# Side-chain swaps in a minibinder against truncated hemoglobin GlbN

The starting design is an 89-residue minibinder that sets three helices against GlbN, the group 1 truncated hemoglobin of Mycobacterium tuberculosis. Every structure here is modeled, and every effect on binding is predicted rather than measured.

Target sequence: MGLLSRLRKREPISIYDKIGGHEAIEVVVEDFYVRVLADDQLSAFFSGTNMSRLKGKQVEFFAAALGGPEPYTGAPMKQVHQGRGITMHHFSLVAGHLADALTAAGVPSETITEILGVIAPLAVDVTSGESTTAPV

Starting design: MKESRRKYARAVRFILRIYRRKNGGNEGSEEFIFLIGLLILGPIFLAAASDDEEERRETAKRFIKAAFEEFSDYLSEEEKEEFERRFLR

Here is the predicted structure of the unmutated complex.
Amino acid sequence: MGLLSRLRKREPISIYDKIGGHEAIEVVVEDFYVRVLADDQLSAFFSGTNMSRLKGKQVEFFAAALGGPEPYTGAPMKQVHQGRGITMHHFSLVAGHLADALTAAGVPSETITEILGVIAPLAVDVTSGESTTAPV
Amino acid sequence: MKESRRKYARAVRFILRIYRRKNGGNEGSEEFIFLIGLLILGPIFLAAASDDEEERRETAKRFIKAAFEEFSDYLSEEEKEEFERRFLR
């Protein structure tokens, strides 16, 4: 539901509408994954992944969470047992692609730094330090 | 101002740690990749969401609740109660 339609109905403007609705969310999600998938050092992690479904579910997730009009109904995710360790190097590549996508979207450098600071601790939870325990 | 993004990140990390433990390091699954995407992309949308602290906090709570609902099948009743107490209360 667009801004003009909501104003005609006198509904409160959601955060979803304030940031540009479904299209704005799609642009961010698409640009991030285009960069990640084009990186030969990262693309193998997505082998066998239905990227349209993954991106679609993430767009639906954020749209609903921001107060968008559609319920989150995302298709079930495929469960495949596949042990591949994400290294610190891989995490650094992903962070770089995120920073590039945010820069391309016009996000101020201070905000980019702040976002990266929030995700940096994830390295402990997602990198190959966990593969030394998981494969066994 | 950035506290809401940190709380969101901690909530999704809670789920991620449990998911990894119970699935034997199934790090290539679509579910794992989806969780990583939430952690990486969520702070962007929270930063864009509002200048109003109350609205930012409410939005983060919605993100946390949505992540909880998506992955609740991987949580025991005890883990669900702990998650709710720490992140949704």

Binder helix 2 lays nonpolar side chains against target residues including L54, F61, F62, L98 and I119. Helix 1 runs along target E114 to V126, forming salt bridges with E114 and D125, while helix 3 covers target I15, F61 and A65. Each design modifies the parent sequence, the best so far, and swaps always name binder positions.

## R17→E + F45→W

This pair is disfavored by the calculation and dropped. In the parent sequence, binder R17 pairs with target D125, and binder F45 nestles among target I19, I25, V28, F62 and L66. The variant cannot be placed reliably, so charge repulsion and crowding are only plausible causes.

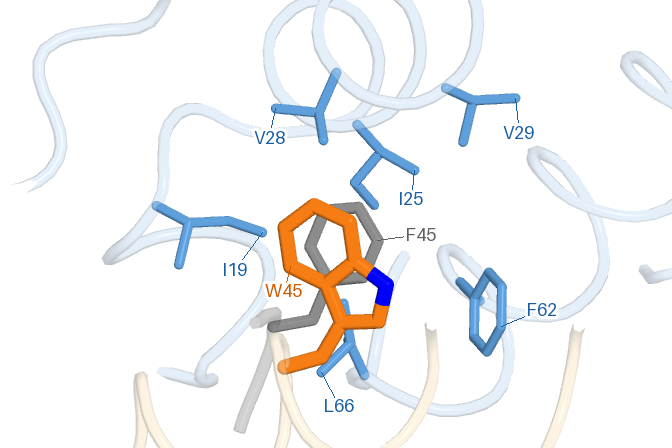
F45→W beside target I19, I25, V28 and F62, with the old side chain gray, the new one orange and target residues blue. Throughout, dashed lines are the polar contacts of just the one model drawn; only those that persist from model to model count as bonds in the text.

## R5→A + D51→K

The predicted effect is positive, and both swaps are kept. On helix 1, alanine gives up arginine's salt bridge to target E114 but still touches V118. Binder loop position 51 has no lasting contact in either form, so the contacts leave the gain unexplained.

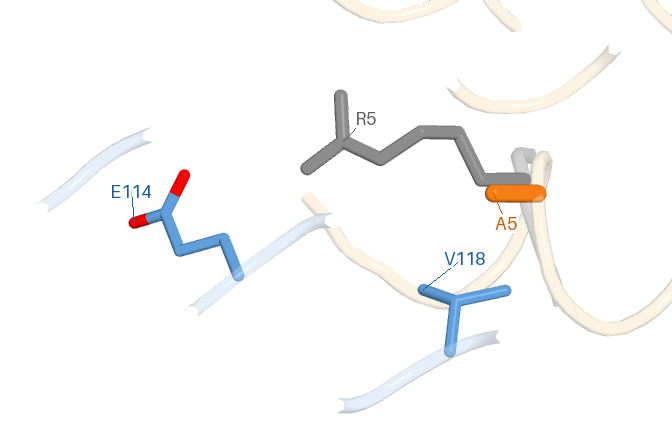
R5→A beside target E114 and V118.

## A9→M + T59→I

This design comes out slightly ahead in the prediction and becomes the parent sequence. On helix 1, methionine reaches target V118 and I119, where alanine touched L122. On helix 3, isoleucine takes over threonine's contact with target I15. Either may help by covering nonpolar surface.

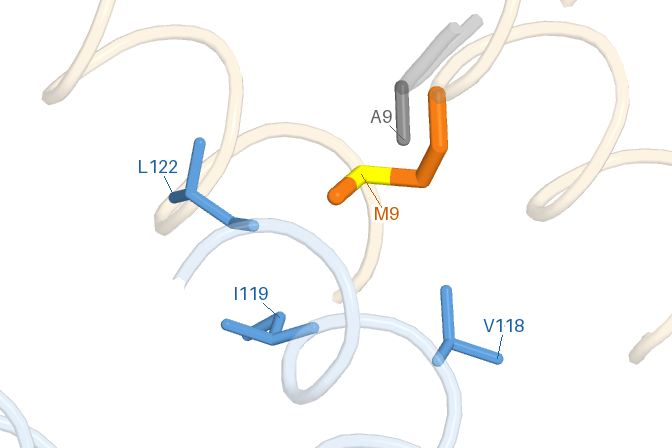
A9→M with target V118, I119 and L122.

## I33→L + L39→F

The predicted effect is about neutral, and the parent sequence stands. Both sites lie on helix 2. Leucine at 33 keeps target F46 and trades target L54 for F45, while phenylalanine at 39 adds target F91 and A123 to the existing L122 contact. Broader packing brings no evident advantage here.

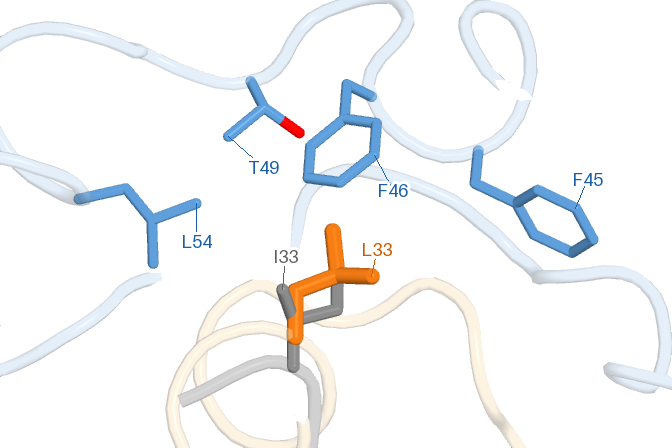
I33→L among target F45, F46, T49 and L54.

## G37→L + E55→M

The pair comes out behind in the prediction and is set aside. Leucine on helix 2 presses against target Y33 and Q58, which glycine only grazed, perhaps crowding their polar groups. Methionine on helix 3 removes a negative charge near target K18, although that contact was already marginal.

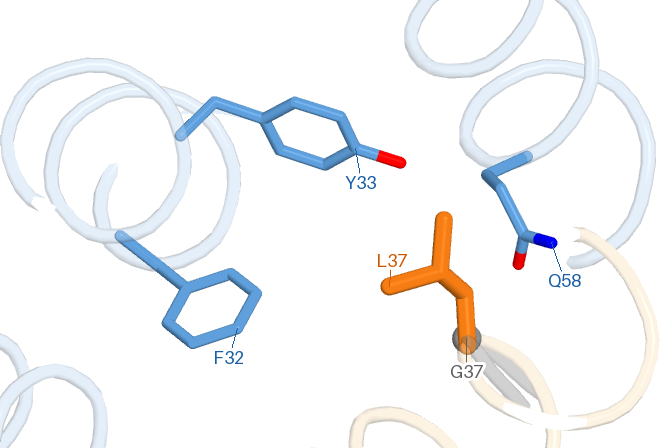
G37→L beside target F32, Y33 and Q58.

## L38→R + R62→N

The calculation strongly disfavors this design, which is discarded. In the parent sequence, binder L38 rests on target F61 and F62, and binder R62 hydrogen-bonds to the backbone of target A65. No dependable arrangement emerges for the variant. Burying a charge in the aromatic patch is a likely cost, but the swaps are not tested separately.

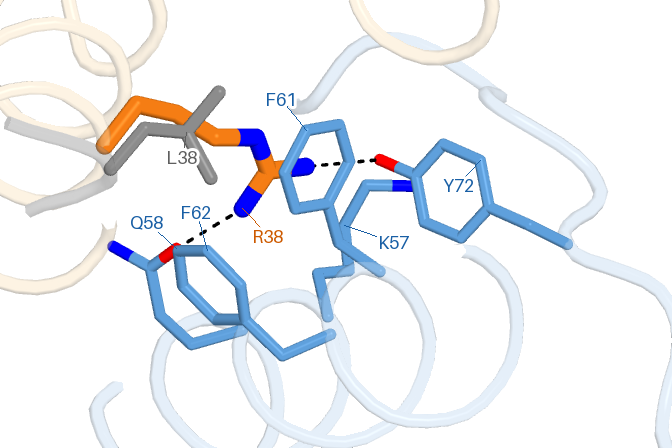
L38→R with target Q58, F61 and F62.

## F34→M + F63→W

The predicted effect is strongly negative, so both phenylalanines stay. Methionine on helix 2 retains target L54, Q58, F61 and M77, but the K57 contact and a backbone hydrogen bond to Q58 disappear. Tryptophan on helix 3 adds target F61 to F62, A65 and L66. Both replacements are hydrophobic, which suggests that shape matters at one or both sites.

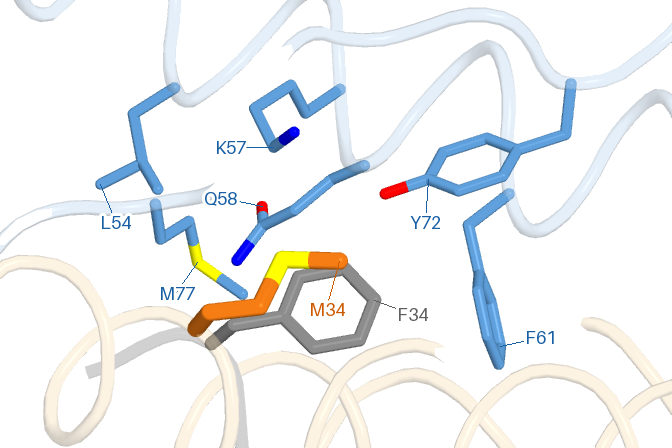
F34→M among target L54, K57, Q58, F61 and M77.

## R20→N + S29→N

This design falls far behind in the prediction and is not kept. Asparagine at 20 preserves helix 1's hydrogen bond to the backbone of target D125, but lacks arginine's complementary charge. Binder loop position 29 loses its backbone hydrogen bond with target V80 and loosens from Q79. Either change could be responsible.

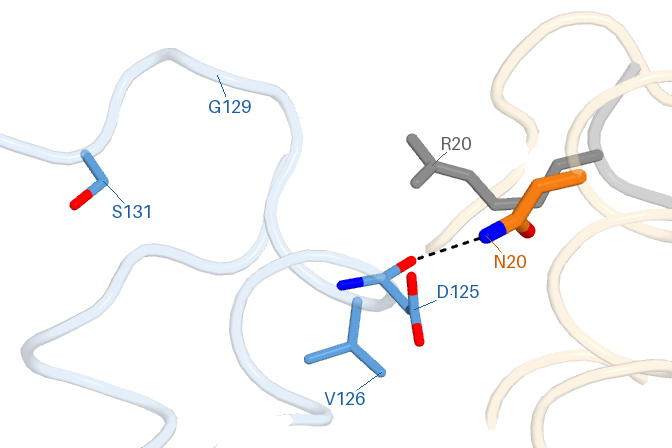
R20→N near target D125 and V126.

## N23→Y + R62→F

These swaps are strongly disfavored by the calculation, and neither is retained. Tyrosine on helix 1 firms up a glancing contact with target Q79. Phenylalanine on helix 3 lies against target A65 but cannot donate arginine's hydrogen bond to its backbone, a loss that may outweigh the added packing.

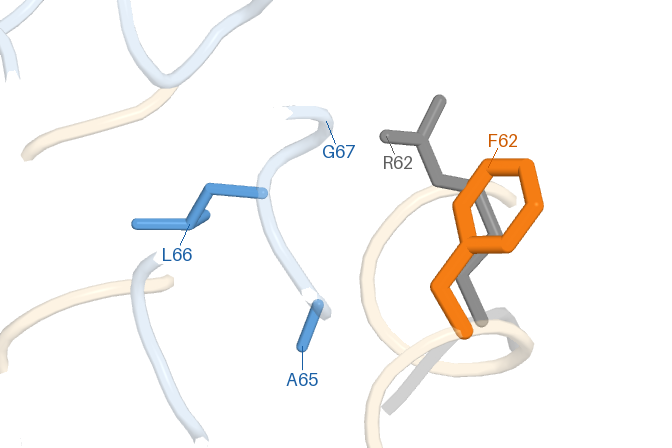
R62→F beside target A65, L66 and G67.

## S4→A + I44→V

The pair is favored by the calculation and enters the parent sequence. Valine on helix 2 meets the same target L98, L102 and I115 with less bulk. Binder position 4 has no persistent contact before or after, though alanine may stabilize helix 1. The contacts do not settle the cause.

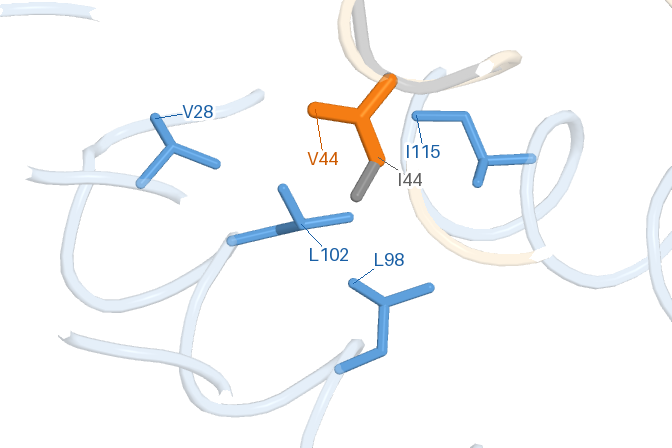
I44→V among target V28, L98, L102 and I115.

## I33→L + L39→F on the updated parent sequence

This time the pair comes out ahead in the prediction and is carried forward. Leucine again exchanges target L54 for F45 while keeping F46, but phenylalanine at 39 now has no stable target partner. Binder M9 and R13 pick up target L122, and R13 regains packing on target D125. The benefit may therefore be indirect, and it appears to depend on the surrounding sequence.

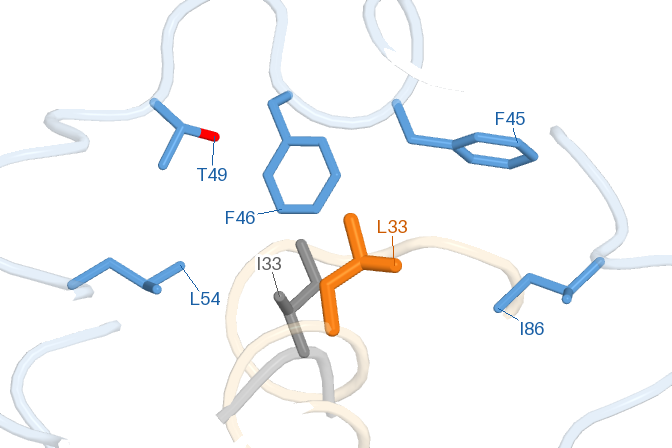
I33→L with target F45, F46, L54 and I86.

## L16→M + F63→M

Here the predicted effect is negative, leaving the parent sequence unchanged. On helix 1, position 16 shifts from target L122 to V126. On helix 3, methionine keeps target F62 and A65 but loses L66. Flexible methionines may fit these surfaces less snugly.

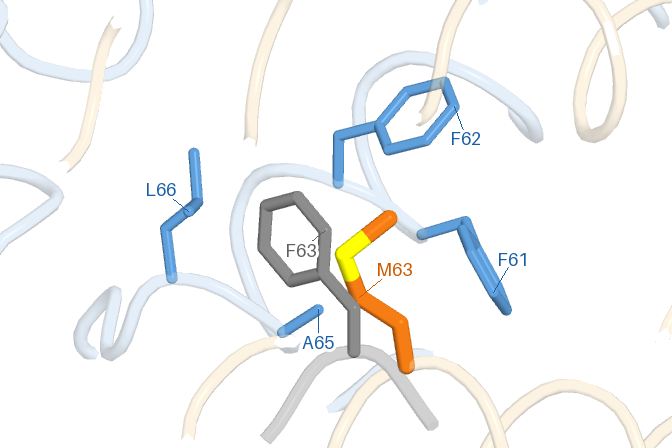
F63→M beside target F61, F62, A65 and L66.

## A5→L + S29→V

The prediction puts this design far behind, and it is dropped. Leucine touches target V118 just as alanine does. In the binder loop, valine brushes target Q79 and H81, where serine brushed V80. These small differences explain little, although binder R13 also loses packing on target L122 and D125.

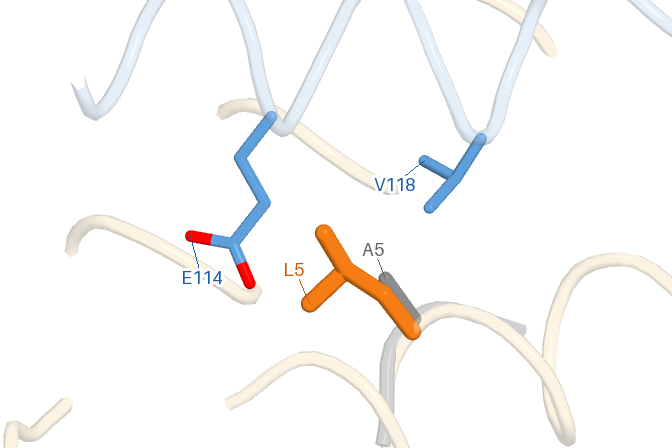
A5→L with target E114 and V118.

## S29→N + A49→N

The predicted effect is large and negative, and the parent sequence stands. Loop asparagine 29 settles against target H81 instead of skimming V80. On helix 2, asparagine 49 moves closer than alanine to target I15 and I19 and gains a backbone hydrogen bond to target K18. A polar amide may be costly beside those isoleucines, or the loop may need its small serine.

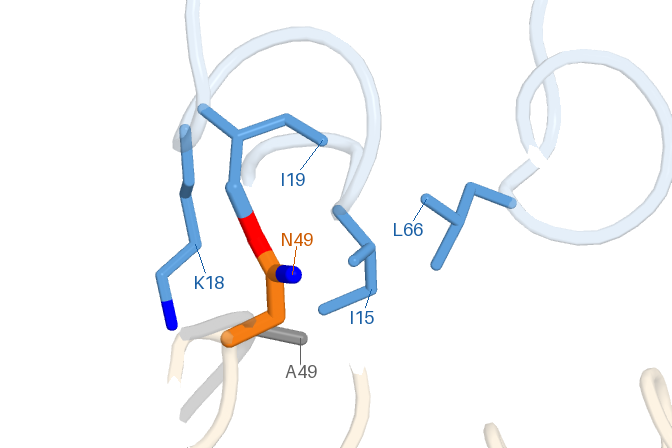
A49→N among target I15, K18, I19 and L66.

## The resulting design

The best design carries S4→A + R5→A + A9→M + I33→L + L39→F + I44→V + D51→K + T59→I. It comes out far ahead of the start in the prediction, with a confidently modeled interface.

Final sequence: MKEAARKYMRAVRFILRIYRRKNGGNEGSEEFLFLIGLFILGPVFLAAASKDEEERREIAKRFIKAAFEEFSDYLSEEEKEEFERRFLR

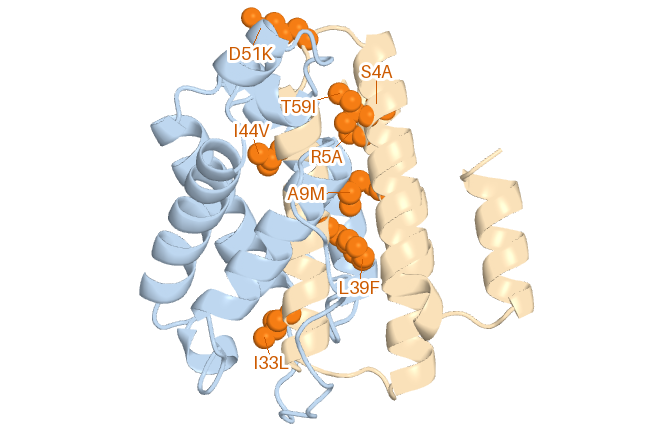
The final complex, with the target pale blue, the binder pale orange and side chains that differ from the start as orange spheres.

## What GlbN wants from a binder

The predictions favor a nonpolar center on binder helix 2, with aromatic F34 and F45 and aliphatic L33, L38, I40, L41 and V44. Binder M9, L16, I59 and F63 extend that surface from the flanking helices. At the edge, binder arginines 13, 17 and 20 supply salt bridges and hydrogen bonds around target D125.

Because swaps come in pairs, the cautions for individual binder positions are inferences. Every design replacing S29 or R62 is strongly disfavored. The predictions also argue against charge at 38, an acid at 17, added bulk at 37 or 45, an amide at 49, and replacing the phenylalanines at 34 and 63.